Scientist: The target is a PEFG-CTERM domain-containing protein from a Nitrososphaerota archaeon: MAAAIALVVVVGFSASTDQIDITTVTDIIPSSTPQIIINVDGSSYKTADIISISGSIKSADGKSVELSIENTSGDKIWREYIDIKNNGQFSTLIIAAGFGWDDSGTYVLKAQHNELENKIKFSFSA

The starting nanobody, numbered sequentially along its chain, is: QVQLVETGGGLVQPGGSLRLSCTASGFLSSYAYVTWYRQAPGKQRELVAVIISKTGKTNYTDSVRGRFTISRDNTKNMVYLQMNSLKPEDTAVYYCNVDRGSSWGQGTQVTVSS

Structure prediction before any mutation:
């Protein structure tokens, strides 16, 4: 179990006592810390690879999360609104091909829901 | 604009199977990838499965992994979605799409009901 701790997470409650233990601090921190979790199914991708995006929002206010990807130049090369399930989870598949997938380097996946935002990085090899 | 045609939908009992077919006015193999989407009433259209033209590699959303199989036959200009172990939650209109484009066919209705 792991809501793997992105601040050292992986994570969520089912996985906290025997790994990286930031829990002593997080036991006193109120649940106002980041409320969007996002993941991809790998750390590096090649042209035409399939990227599986998943995540969750604890305090969703509305029906959808905005997902976007920025390439190495910071250009937004993809953006969609993805439905949030009743349990706060969301997922989609994207393809590392087409508009904006031109250069090798670090790409950024962002999630936004109202005022909440989170982002993660992955490597792409053109 | 590409024209997309979906067929093979129908009414089926839970646990049953259907095979959907997708063809296009141009060669499907000329696009980088072909996707199946579905849309249930009151919901956004969601991606279900993808096949990459160059490699034949496939992927699926978690709700269908292990039950659905996307495949192709380039000589017939077809992409298929084999749907096994169907559940009521799979009820939707199914669409194919190419390269995440804005062109959509009429779709094909799949209804899973006891």
């Amino acid at each position: 179990m792991a809501a793997a701790i992105a601040l050292v997470v992986v994570v969520g409650f089912s996985a906290s006592t025997d790994q990286i233990d930031i829990t002593t601090v997080t036991d006193i921190i109120p649940s106002s810390t980041p409320q969007i979790i996002i993941n991809v199914d790998g750390s590096s991708y090649k042209t035409a690879d399939i990227i599986s995006i998943s995540g969750s929002i604890k305090s969703a206010d509305g029906k959808s999360v905005e997902l976007s990807i920025e390439n190495t130049s910071g250009d937004k090369i993809w953006r969609e609104y993805i439905d949030i399930k009743n349990n706060g989870q969301f997922s989609t598949l994207i393809i590392a091909a087409g508009f904006g997938w031109d250069d090798s380097g670090t790409y950024v996946l962002k999630a936004q829901h109202n005022e909440l935002e989170n982002k993660i990085k992955f490597s792409f090899s053109a | 604009q590409v024209q997309l045609v979906e067929t093979g939908g129908g009414l089926v009992q839970p646990g049953g199977s259907l095979r959907l077919s997708c063809t296009a006015s141009g060669f499907l193999s000329s696009y980088a990838y072909v996707t199946w989407y579905r849309q249930a009433p009151g919901k956004q259209r969601e991606l279900v499965a993808v096949i990459i033209s160059k490699t034949g590699k496939t992927n699926y959303t978690d709700s269908v992994r292990g039950r659905f199989t996307i495949s192709r036959d380039n000589t017939k200009n077809m992409v298929y979605l084999q749907m096994n172990s169907l559940k009521p939650e799979d009820t939707a209109v199914y669409y194919c799409n190419v390269d995440r484009g804005s062109s959509w066919g009429q779709g094909t209705q799949v209804t899973v009901s006891s």

Colleague: All structures and outcomes here are computed rather than measured, with each effect judged by comparing predicted interfaces.

Scientist: What does the first round, Y33N+I52F+R100A, do to the nanobody?

Colleague: Predicted affinity decreases. Originally, binder Y33 in CDR1 rests on target I95, and I52 in CDR2 meets target A48, I50 and I95. Binder R100 in CDR3 lies against target W78 and forms a salt bridge with E80. The variant has no reliable pose, so the cause is unclear. The starting design remains the current lead.

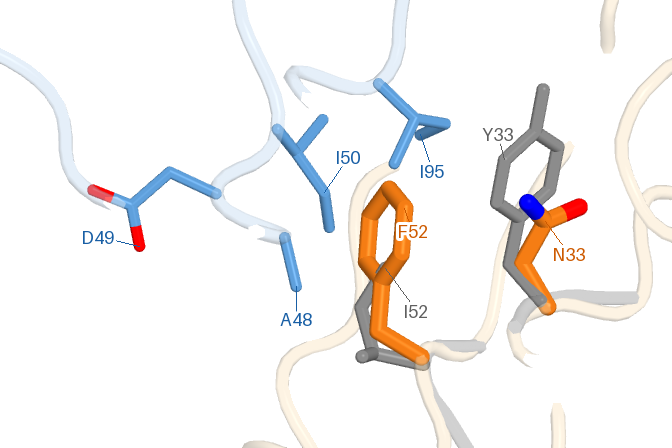
I52F and Y33N are overlaid on the earlier pose near target A48, I50 and I95, with old side chains gray, new ones orange and target residues blue. These views use one predicted model apiece and draw its polar contacts as dashes; the text counts only contacts that most of the models share.

Scientist: And V50R+N59F+R100E?

Colleague: That is a far poorer predicted binder. In CDR2, binder V50 touches target I50 and I95, while N59 touches target I50 and L93. The new contacts are uncertain, but arginine may put a charge into this nonpolar patch, and glutamate could repel target E80.

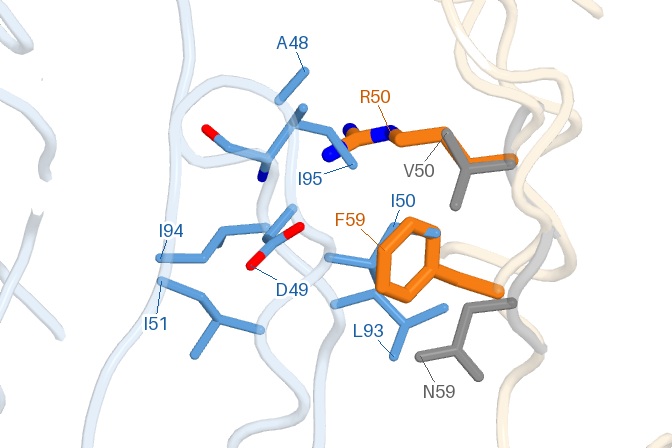
N59F and V50R are superimposed on the earlier pose beside target I50, L93 and I95.

Scientist: How about A32P+I52F+R100G?

Colleague: It is predicted to bind worse. Binder A32 in CDR1 has no consistent contact, though proline could reshape its loop. Glycine removes the side chain that reaches target W78 and E80. Without a dependable pose, neither effect can be separated from the added bulk at binder position 52.

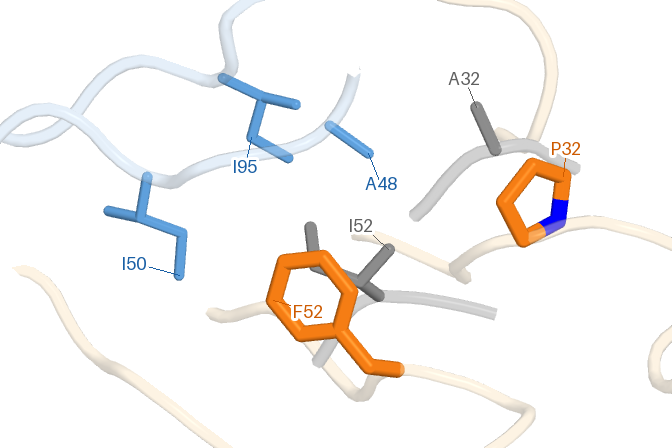
I52F and A32P appear with target A48, I50 and I95.

Scientist: What does R100W do alone?

Colleague: Predicted affinity decreases sharply. Tryptophan cannot keep the salt bridge to target E80, and its rigid rings may fit badly beside target W78, although its placement is unresolved.

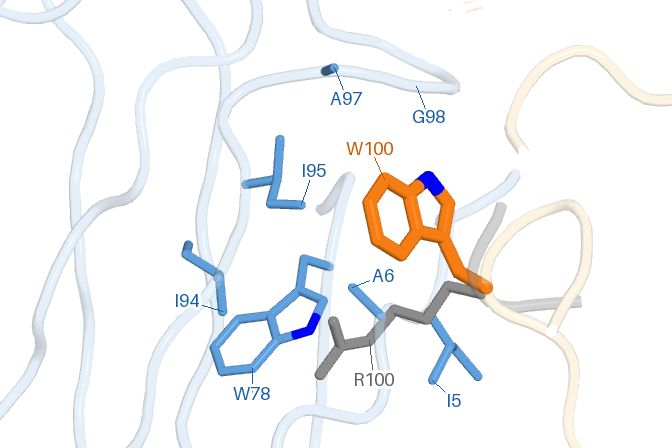
R100W is shown near target W78, I94, I95 and A97.

Scientist: What comes of V50S+I52F+R100L?

Colleague: Together they are predicted to weaken binding greatly, and no clear pose emerges. Serine offers less nonpolar surface to target I50 and I95, phenylalanine may crowd that same patch, and leucine cannot pair with target E80. Any of these could contribute.

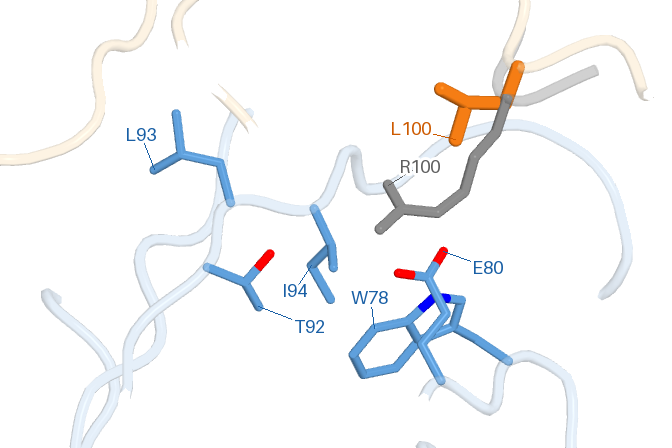
R100L is laid onto the earlier pose near target W78, E80 and I94.

Scientist: And N59Y?

Colleague: It is predicted to bind much worse. The compact asparagine fits against target I50 and L93, so perhaps a ring is too large there. The variant cannot be placed well enough to confirm that.

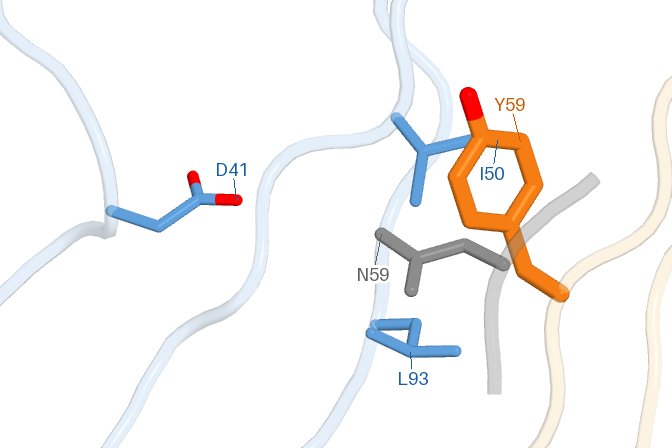
N59Y is drawn with target D41, I50 and L93.

Scientist: What about I52L?

Colleague: Predicted affinity is essentially unchanged. Leucine keeps the contacts with target A48 and I95 but loses target I50. A similarly sized aliphatic group seems tolerated, though the current lead keeps isoleucine.

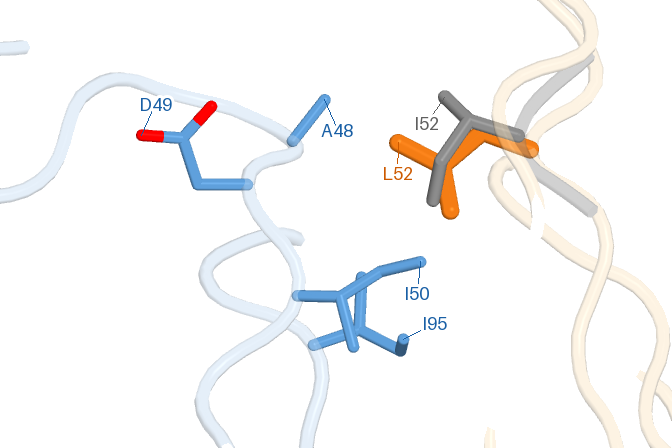
I52L appears beside target A48, I50 and I95.

Scientist: How does Y33A+V50I+R100N fare?

Colleague: It is a far better predicted binder and becomes the current lead. Binder A33 still touches target I95, despite losing the ring. Binder I50, one carbon larger than valine, keeps target I50 and I95 and also reaches L93. Binder N100 trades the contacts with target W78 and E80 for hydrogen bonds to the backbone of target I95 and A97.

Scientist: Does anything else move?

Colleague: The pose shifts. Framework K43 now meets target D83, and binder K57 loses its salt bridge to target D49. Shorter side chains at 33 and 100 may let the nonpolar surfaces fit more closely, but the mutations arrive together, so none earns individual credit.

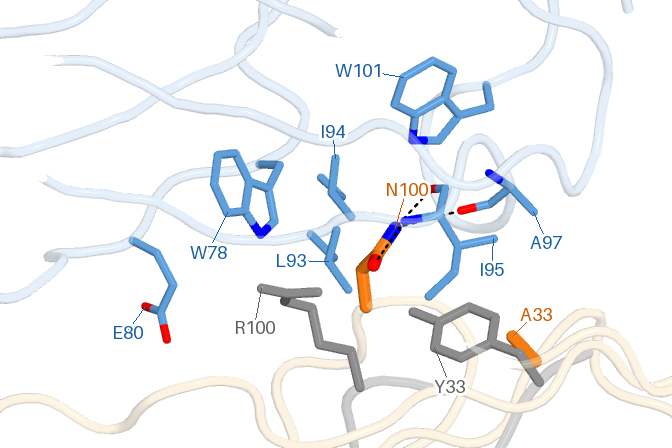
R100N and Y33A are shown with target W78, E80, I95 and A97.

Scientist: On that background, what does binder I50G do?

Colleague: Predicted affinity decreases steeply, leaving no trustworthy pose. Glycine removes the side chain spanning target I50, L93 and I95, probably opening a cavity in the hydrophobic interface.

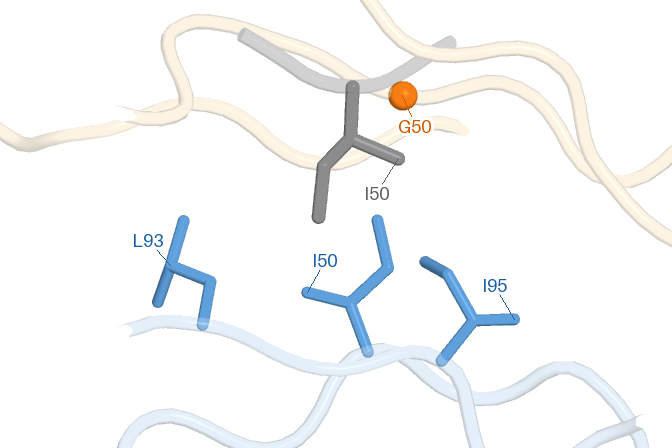
Binder I50G is drawn against target I50, L93 and I95.

Scientist: And A32D+I50L+N59T?

Colleague: That combination is predicted to bind far worse. Binder A32 only grazes target A48 and A97, whereas D32 sits against A97. Binder L50 keeps target I50 and I95 but loses L93. Binder T59 retains asparagine's partners, and framework Q44 gains target I82. The lost L93 contact or a charge beside nonpolar A97 could be costly, but neither is isolated.

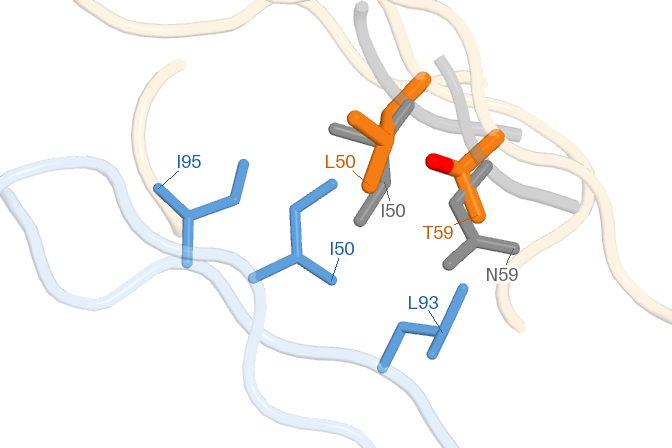
I50L and N59T appear with target I50, L93 and I95.

Scientist: What happens with D99M, in CDR3?

Colleague: It makes a much poorer predicted binder. Binder D99 only brushes target A97 and G98, and methionine's placement is uncertain, so the contacts do not explain the loss.

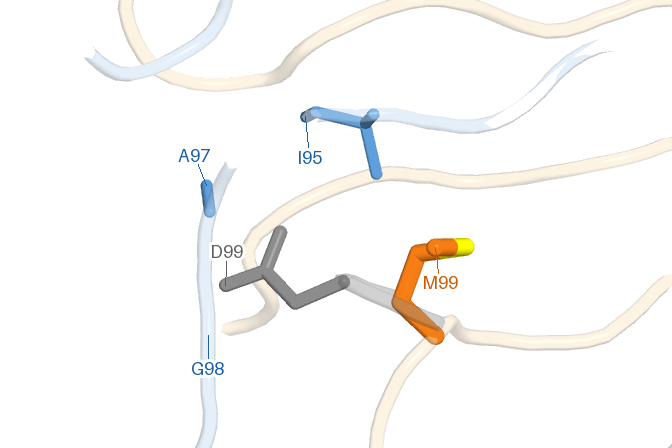
D99M is shown near target I95, A97 and G98.

Scientist: How about I52M?

Colleague: It is predicted to weaken binding. Methionine holds target A48 and I50 but loses I95. Meanwhile, binder N100 gains contact with target W78 and I95 and loses its hydrogen bond to A97. Since leucine at 52 keeps target I95 and is tolerated, a branched side chain reaching that residue may matter.

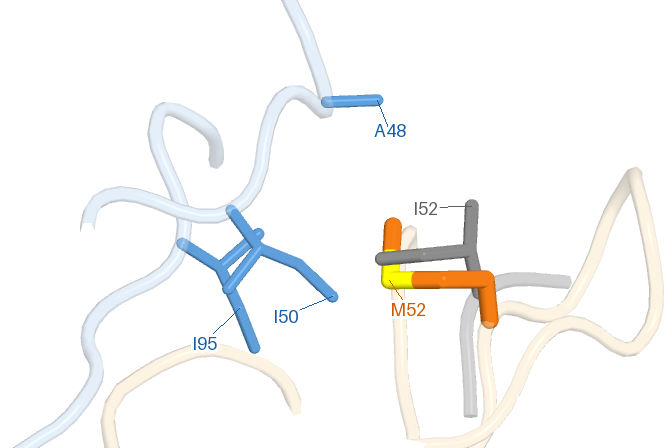
I52M is drawn beside target A48, I50 and I95.

Scientist: And binder I50H?

Colleague: Predicted affinity decreases greatly. Histidine keeps target I50 and I95 and hydrogen-bonds to the backbone of A48, but gives up L93. Binder A33 loses target I95, binder K43 loses target D83, and Q44 rearranges along target Y81 to D83, gaining hydrogen bonds to the backbone. The new bonds apparently cannot offset a polar ring's poorer fit in this patch.

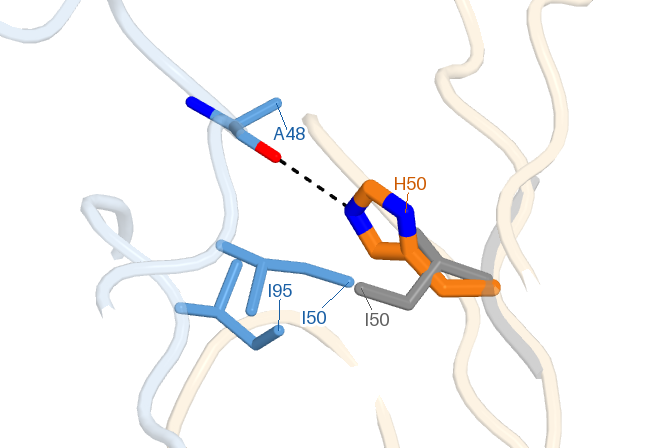
I50H is shown near target A48, I50 and I95, with the old binder overlaid on the new pose.

Scientist: What does D99N do?

Colleague: Predicted affinity increases, making this the current lead. Like aspartate, asparagine only skims target A97 and G98, and now I95 too. Neighboring binder N100 settles against target W78 and I95 while losing its hydrogen bond to A97. That shift also accompanies I52M, so it cannot explain the gain alone. Removing the charge while keeping a small polar shape may be what helps.

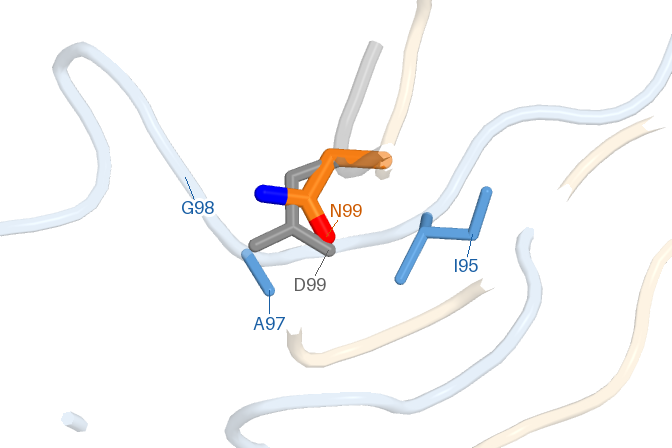
D99N appears alongside target I95, A97 and G98.

Scientist: From there, what about A33L+N59Q+N99I?

Colleague: The variant is predicted to bind much worse, with no convincing pose. Leucine adds bulk where binder A33 meets target I95, glutamine lengthens the side chain facing target I50 and L93, and isoleucine removes the amide at 99. Crowding is plausible, but the individual effects are unknown.

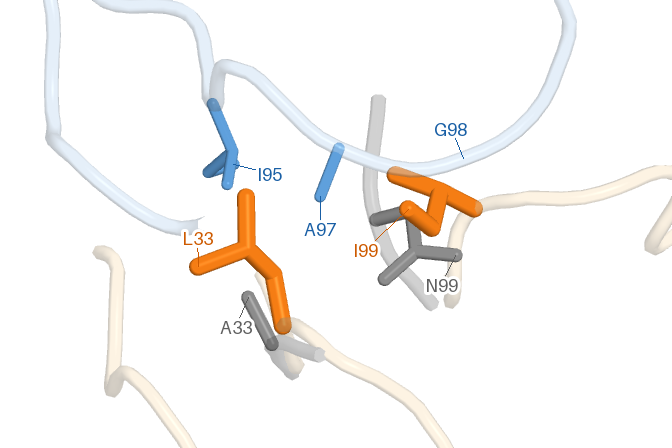
N99I and A33L are superimposed on the earlier pose near target I95, A97 and G98.

Scientist: And N99R?

Colleague: It is predicted to weaken binding severely. Asparagine's faint contacts with target I95, A97 and G98 do not account for that, and arginine's are unresolved. Together with D99M, it suggests that long side chains fit poorly here.

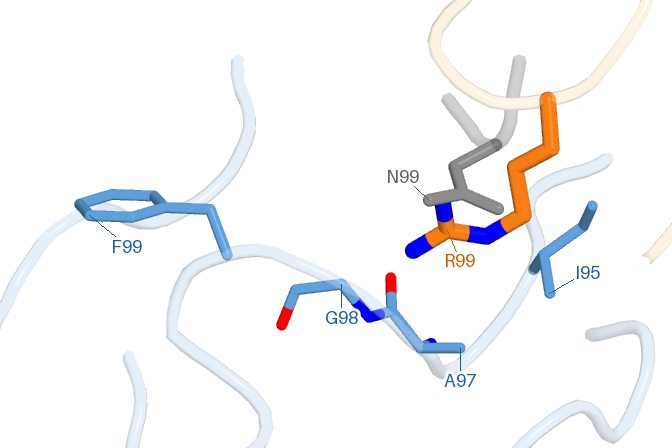
N99R is drawn with target I95, A97, G98 and F99.

Scientist: Which design is best overall?

Colleague: The one carrying Y33A+V50I+D99N+R100N, a far better predicted binder than the start, with a confidently modelled interface: QVQLVETGGGLVQPGGSLRLSCTASGFLSSYAAVTWYRQAPGKQRELVAIIISKTGKTNYTDSVRGRFTISRDNTKNMVYLQMNSLKPEDTAVYYCNVNNGSSWGQGTQVTVSS

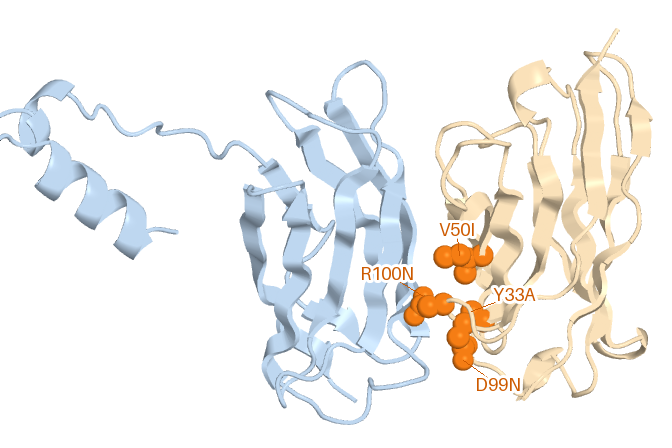
The whole final complex shows the target in pale blue and the binder in pale orange, with side chains that differ from the start as orange spheres.

Scientist: So what does this target want from a binder?

Colleague: The predictions favor branched aliphatic side chains against the hydrophobic strand surface formed by target A48, I50, L93 and I95. That means isoleucine at binder position 50 and isoleucine or leucine at 52, flanked by a small A33, a compact N59 and framework L47. Elsewhere, binder K43 and Q44 meet target D83, with Q44 making a backbone hydrogen bond and also touching target S64 and Y81, though these framework positions are untested.

In CDR3, they favor small neutral amides: N99 near the target's A97 and G98 loop, and N100 against target W78, I94 and I95, hydrogen-bonding to the I95 backbone. The original salt bridges appear dispensable in that arrangement. On the binder, the predictions argue against glycine or histidine at 50, methionine at 52, tyrosine at 59, long side chains at 99 and tryptophan at 100.